The target is a periplasmic chaperone from Haemophilus influenzae HK1212.

Target sequence: MLDIPPKPSKAFLESNQNFLQFAVRSRLKFFYRPENLPMKPEEAYKMVRWQAVSNGVNVNNPTPYYLSYVSAEVNRTPLKKVRMVAPFSQAVFEGKGTHKGDKLKWYLVNDYGGDSTGEAVLQ

Starting binder: HRHRLTVRESGNEIIMVLNSPGNGEDVAEEMKEVLRIILDVARSLGIEVEVSRTPYGMMVELEDEESVIRRFIRRFRRRIDEYFNR

In silico complex, binder last:
């Protein structure tokens, strides 16, 4: 009787090692947004300041809303690192060739769970 | 009356938004109850929770294995629906 177990291959060991290392991780961000906030969310979107900077666009959120931006583009060119901007906070959405006076289109998840889009002019 | 709970996914991030139909007088109590439900469900699943409060709302972060987060979402949705339909 052959009782010698087969030697596992390098490919098998590497595959099993990767499989055993990780379960898929998820991050959940939950937002509670009562309807009776001091301003309507549509008015908050208009208060956001979009400034051209050397590596893209600085987004200044002067409002008490979390603004869940999904995409933004300048002159039909998508920006990178587009993300939620917390209340009273700033973020840079990365891009090249952004200048004062350029038109920006933004898209976010609104406080009603649907989509909102709008335009701005880079300051 | 009607609340709305929406879920959107992008890669390994899940964004969940609860829009409340409150009348302003109950916002503090409602936020307290919503937070209690979050903490109850998270505790039942062994999930650590990070909470940020503002005068205008609340943000909560959870991170865990995808299957655990999916279970949280299902249980939380059920509890929230029960709360708003009481």
């Amino acid at each position: 009787m052959l009782d010698i177990p087969p030697k596992p291959s390098k490919a098998f060991l590497e595959s099993n090692q990767n499989f055993l290392q990780f379960a898929v991780r998820s991050r959940l961000k939950f937002f509670y947004r009562p309807e009776n906030l001091p301003m309507k969310p549509e008015e908050a979107y208009k208060m956001v300041r979009w400034q051209a900077v050397s590596n893209g666009v600085n987004v200044n959120n002067p409002t008490p809303y979390y603004l869940s931006y999904v995409s933004a583009e300048v002159n039909r060119t998508p920006l990178k690192k587009v993300r939620m901007v917390a209340p009273f906070s700033q973020a840079v959405f990365e891009g090249k060739g952004t200048h004062k006076g350029d038109k920006l289109k933004w898209y976010l998840v609104n406080d009603y769970g649907g989509d909102s889009t709008g335009e701005a002019v880079l300051q | 009356h009607r609340h709305r709970l929406t879920v959107r996914e992008s890669g390994n991030e899940i964004i969940m938004v609860l829009n409340s139909p409150g009348n302003g007088e109950d916002v503090a109590e409602e936020m307290k109850e919503v937070l209690r439900i979050i903490l109850d469900v998270a505790r039942s699943l062994g999930i650590e929770v990070e909470v940020s409060r503002t005068p205008y709302g609340m943000m909560v972060e959870l991170e865990d294995e995808e299957s655990v987060i999916r279970r949280f979402i299902r249980r939380f949705r059920r509890r929230i629906d029960e709360y708003f339909n009481r």

Every structure and every change in binding described here comes from computation, with nothing measured.

Trial 1 puts R8Q, E30W and V34D into the starting binder, our first working design, and per the model they probably lower affinity. The variant cannot be placed reliably on the target, so only the old contacts offer clues. Binder R8 forms a salt bridge with target D115, which neutral glutamine cannot do. In the first helix, E30 hydrogen-bonds to target Y32, and V34 rests on target F30 and Y32, an awkward spot for a charge.

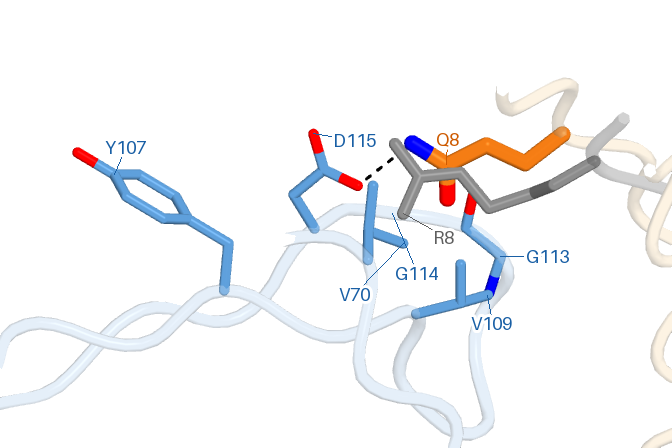
R8Q near target Y107, V109 and D115, with the old side chain gray, the new one orange and target residues blue. These views use one predicted model apiece and draw its polar contacts as dashes; the text goes by what most predictions agree on, which may be fewer bonds.

With V34E, E61D and D64P in trial 2, predicted engagement of the target wanes. The binding geometry is again uncertain. V34E brings charge to the same aromatic patch, while proline lacks a backbone NH and could disturb the pairing of binder position 64 with target S26.

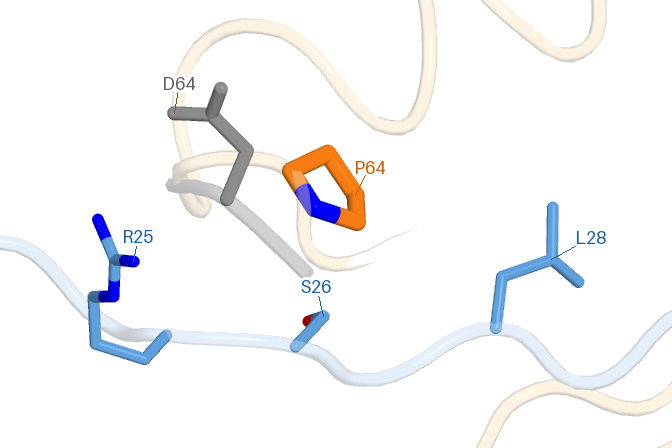
D64P, laid onto the earlier design's pose, beside target R25, S26 and L28.

Trial 3 tries the loop mutations G24K and Y56H, and the computed effect on binding is roughly neutral. Binder position 24 has no lasting contact either way. Histidine lies against target L37, P38 and P64 just as tyrosine does, so a smaller ring seems adequate. The working design stays.

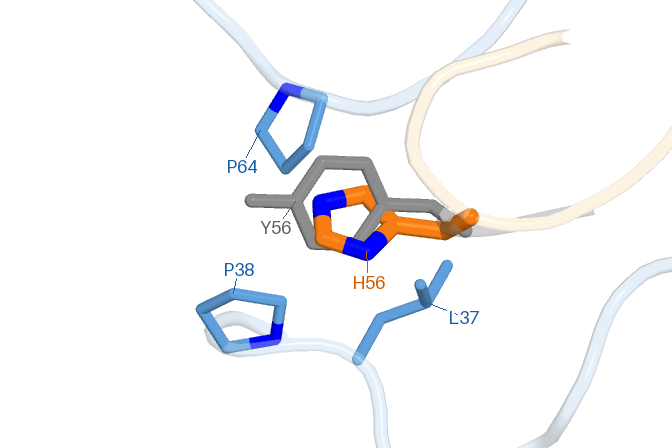
Y56H with target L37, P38 and P64.

In trial 4, M58Q, M59F and D64E presumably make the binder inferior to the working design, and no dependable complex emerges. All three sit in the binder's fourth strand, where M58 covers target Y32 and M59 meets target F31 and Y66. Polar glutamine or rigid phenylalanine may fit these rings less well than flexible methionine.

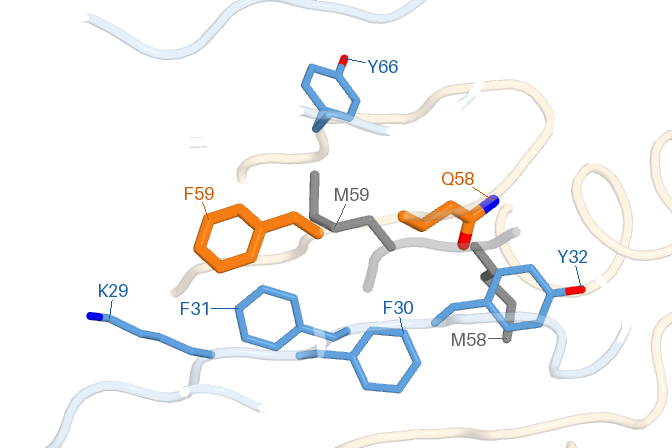
M58Q and M59F near target F31, Y32 and Y66.

Trial 5 sets I38V and D64L against the working design, and the two are predicted to bind about the same. The binder's V38 still reaches target F30. Its L64 keeps the backbone bond to target S26 but gives up the salt bridge to R25, which suggests that bridge is dispensable, though small shifts elsewhere could compensate. Neither mutation is kept.

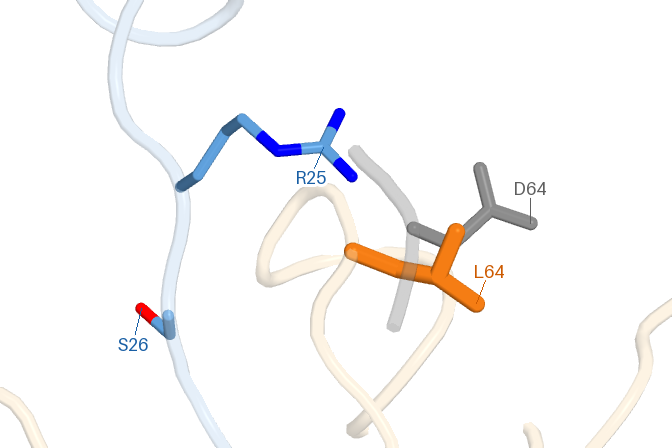
D64L beside target R25 and S26.

Trial 6 brings I14W, S20Y and Y56V, which probably reduce affinity according to the model. Where the variant would sit is unclear. Binder I14 and S20 lie toward opposite ends of the second strand, whose backbone pairs with the target from R27 to E35, and large rings might crowd that pairing. Valine also removes the ring that meets target L37 and P38.

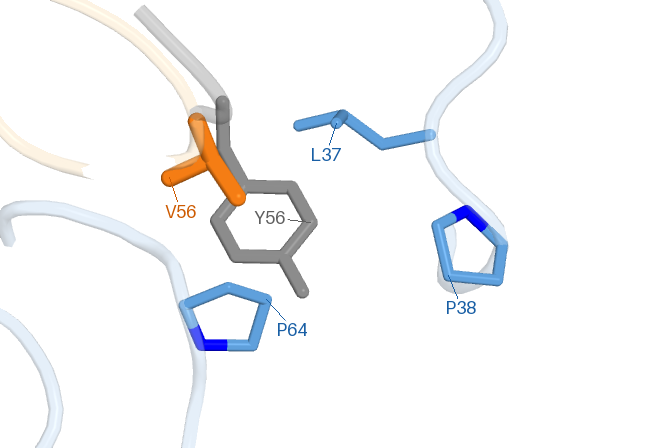
Y56V with target L37, P38 and P64.

In trial 7, with E61Q and I69K, modelled engagement weakens, and the placement is unreliable. Binder E61 lies along target K29, where an acid is a natural partner. I69, in the second helix, touches target S26 and L28, so lysine could put a charge against a greasy side chain.

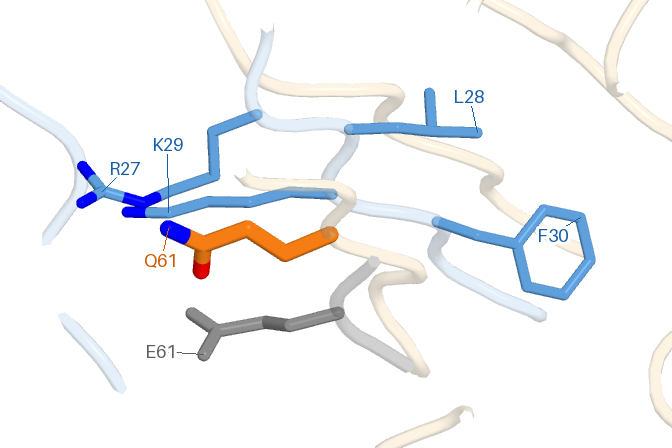
E61Q, laid onto the earlier design's pose, near target R27 and K29.

Trial 8 combines V27Y, M31V and F72L, with a predicted effect that is unfavorable for binding. These helix positions cover target P34, Y32 and L28 respectively. Enlarging one and shrinking two might spoil the fit, but there is no trustworthy complex to check.

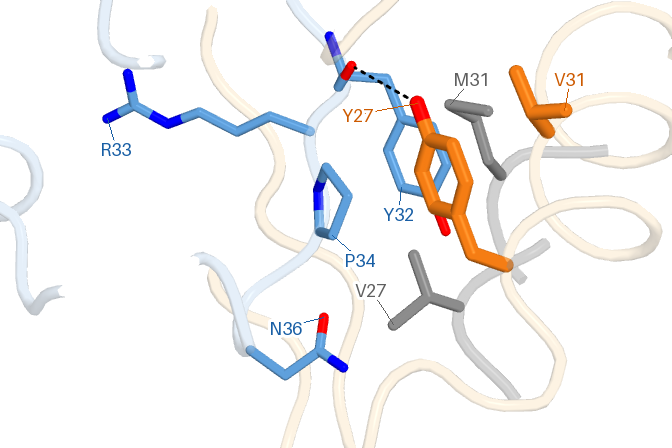
V27Y and M31V near target Y32 and P34.

L18R, M31L and M58R, in trial 9, presumably leave the binder weaker than the working design, with no settled position on the target. All three original side chains touch target Y32, and binder L18 also meets F30. Two arginines in this hydrophobic cluster are a plausible cause.

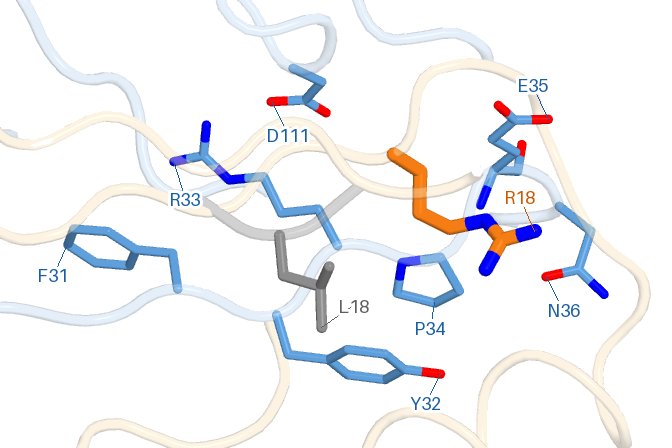
L18R, laid onto the earlier design's pose, near target F31, Y32 and R33.

Trial 10 pits V17I, E63D and D64M against the working design, and the variant is predicted to bind far tighter. Binder I17 keeps target F31 and extends to D111. D63 gains a salt bridge and a backbone hydrogen bond with target R25, which E63 only grazes. M64 keeps its bond to target S26 and adds contact with L28. In effect, the acid serving R25 moves over by one position, freeing its neighbor for hydrophobic contact. The credit cannot be divided, and all three mutations enter the working design.

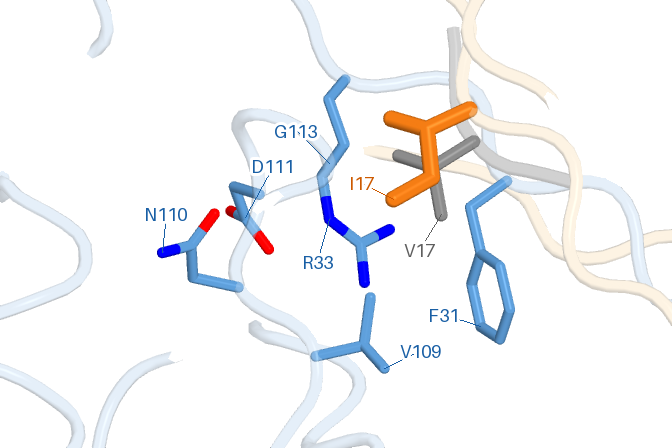
V17I with target F31, V109 and D111.

Trial 11 adds I14V and N19I, and per the model they probably boost affinity. Binder V14 preserves the backbone bonds to target R27 and K29 and the contact with L28. I19 trades a hydrogen bond to the backbone of target D111 for a broader fit against R33, E35 and D111. Even charged residues have carbon stems that isoleucine can lean on, which may explain the gain. Both mutations carry forward.

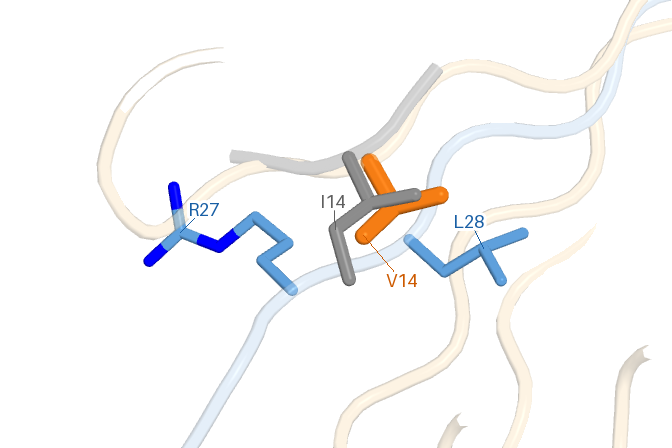
I14V beside target R27 and L28.

With M31K and E66H in trial 12, predicted engagement falls sharply. The contacts do little to explain this: binder K31 still touches target Y32, and H66 keeps V24 while adding a hydrogen bond to S26. Burying lysine's charge near Y32 is one possible cost.

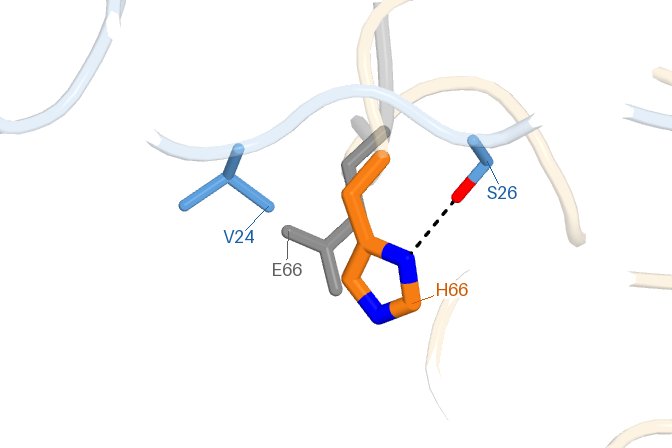
E66H with target V24 and S26.

Trial 13 introduces G57T, E65P and F76V, and the computed effect is favorable. In a binder loop where glycine hardly reaches the target, T57 hydrogen-bonds to the backbone of target P64 and rests against Y66. P65 shifts its contact from target A23 to R25, and the smaller V76 still meets F30. The new loop anchor may be what helps, though it is not tested alone. All three join the working design.

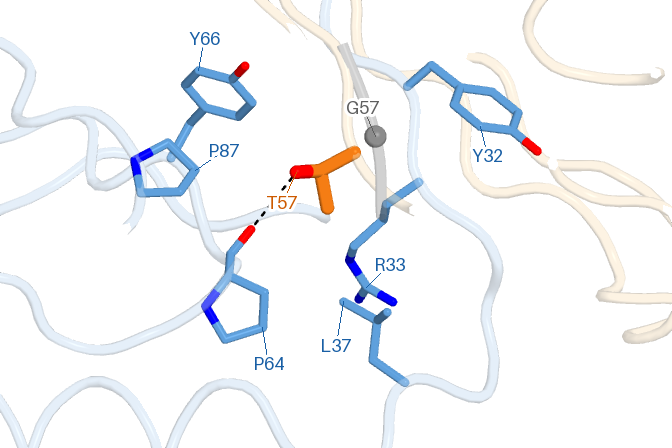
G57T near target Y32, P64 and Y66.

In trial 14, E13R, I19V and E66D presumably make the binder far inferior to the working design. Binder V19 retains target R33 and E35 but loses D111 and Y112, so the shorter side chain may lack reach. R13 makes little contact and brings positive charge near target R27. D66 keeps target V24 and gains a hydrogen bond to S26.

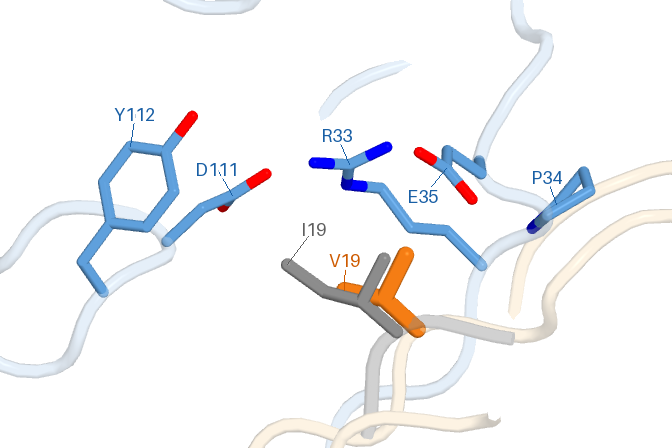
I19V with target R33, E35, D111 and Y112.

Trial 15 compares R8F and I38V with the working design, and the variant is expected to bind far more weakly. Binder F8 still touches target V109 and G113 but loses the D115 salt bridge and the hydrogen bonds to the G113 and G114 backbone. I38V retains target F30 and was part of a neutral pair in trial 5, so losing arginine is the likelier cause.

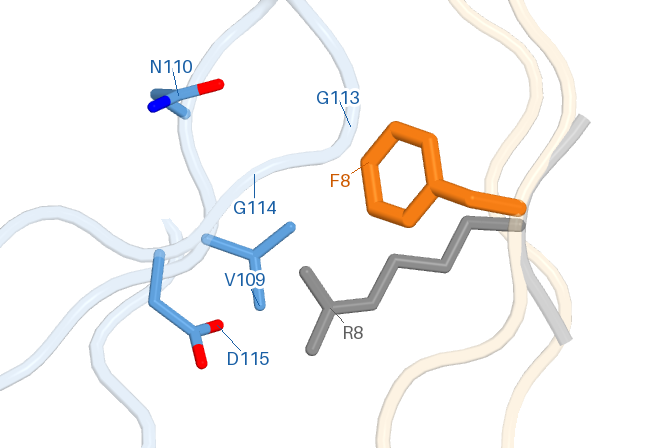
R8F with target V109, G113, G114 and D115.

Trial 16 makes L18V, I19F and R53M, which the model says probably cut affinity steeply. No convincing bound arrangement is found. Valine may fall short of target F30 and Y32, and phenylalanine may be too bulky between R33 and D111. Binder R53 holds target Y66 through a backbone hydrogen bond, so the role of its side chain is unclear.

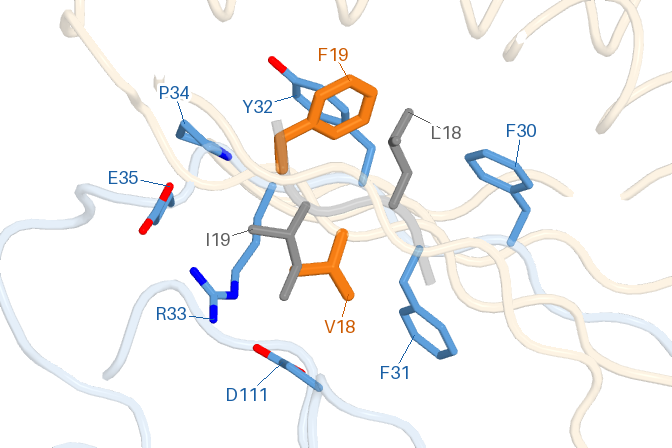
L18V and I19F, laid onto the earlier design's pose, near target F30, Y32, R33 and D111.

With E13D, V14I and I73M in trial 17, modelled engagement drops a long way. Binder D13 actually gains salt bridges to target R27 and K29, while I14 and M73 both keep L28. Elsewhere, binder I69 loses L28, I19 loses D111 and R53 loses Y66. Crowding around target L28 is possible, but the contacts give no clear answer.

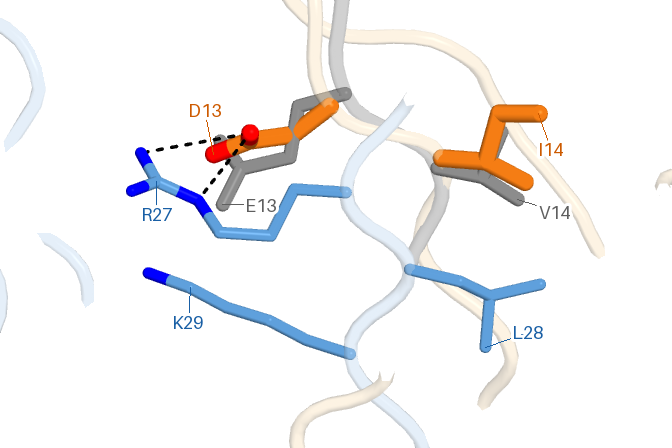
E13D and V14I beside target R27, L28 and K29.

Trial 18 repeats M31K and E66H on the updated working design, and the predicted effect is strongly unfavorable. The mutated residues make the same contacts as in trial 12. This time binder V34 also loses target Y32, and R53 and T57 lose their hydrogen bonds to target Y66 and P64, hinting at a wider disturbance.

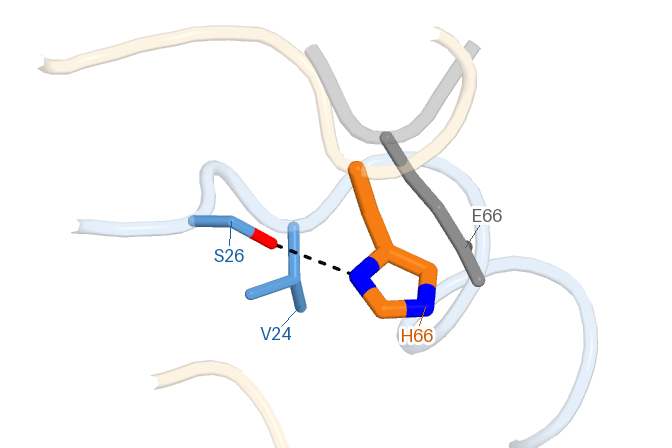
E66H near target V24 and S26.

In trial 19, I15F and L62M presumably make the binder superior to the working design. Binder F15 meets the same target residues as isoleucine, F31 and V109, and its ring may fill that space more fully. M62 keeps its backbone bond to target L28 but loses the side-chain contact. The contacts alone show no obvious source for the gain, and both mutations are kept.

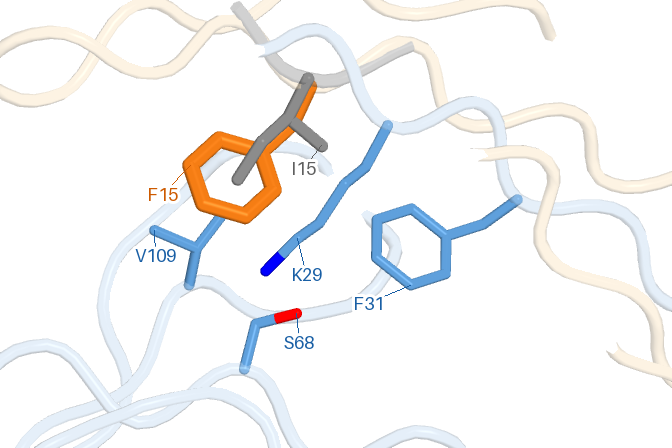
I15F with target K29, F31 and V109.

That variant is the best overall, predicted to bind far better than the start, with a confidently modelled interface. It carries I14V, I15F, V17I, N19I, G57T, L62M, E63D, D64M, E65P and F76V.

Final binder: HRHRLTVRESGNEVFMILISPGNGEDVAEEMKEVLRIILDVARSLGIEVEVSRTPYTMMVEMDMPESVIRRFIRRVRRRIDEYFNR

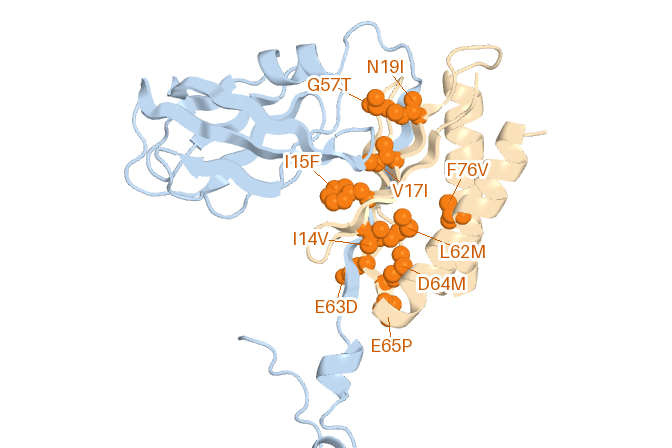
The final complex, with the target pale blue, the binder pale orange and side chains that differ from the start as orange spheres.

The predictions favor a binder that holds the target's V24 to E35 stretch between two strands, using backbone bonds from binder positions 12 to 20 and 58 to 66. Hydrophobic side chains then cover both faces. Binder V14, M16, L18, M58 and M64, with helix positions 27, 31, 34, 38, 69, 72, 73 and 76, surround target L28, F30 and Y32. On the other face, binder F15, I17 and M59 meet target F31, while isoleucine at 19 spans R33 to Y112.

Around that core, the favored design has arginine at 8 for target D115, an acid at 63 for R25, glutamates at 13 and 61 near R27 and K29, and threonine at 57 for P64 and Y66. Although mutations were always tested in groups, the predictions argue against new charges in the hydrophobic core, proline at 64, bulky rings at 14, 19 or 20, and replacing R8. An added polar contact is no guarantee either, since several variants gain one and are still predicted to bind far worse.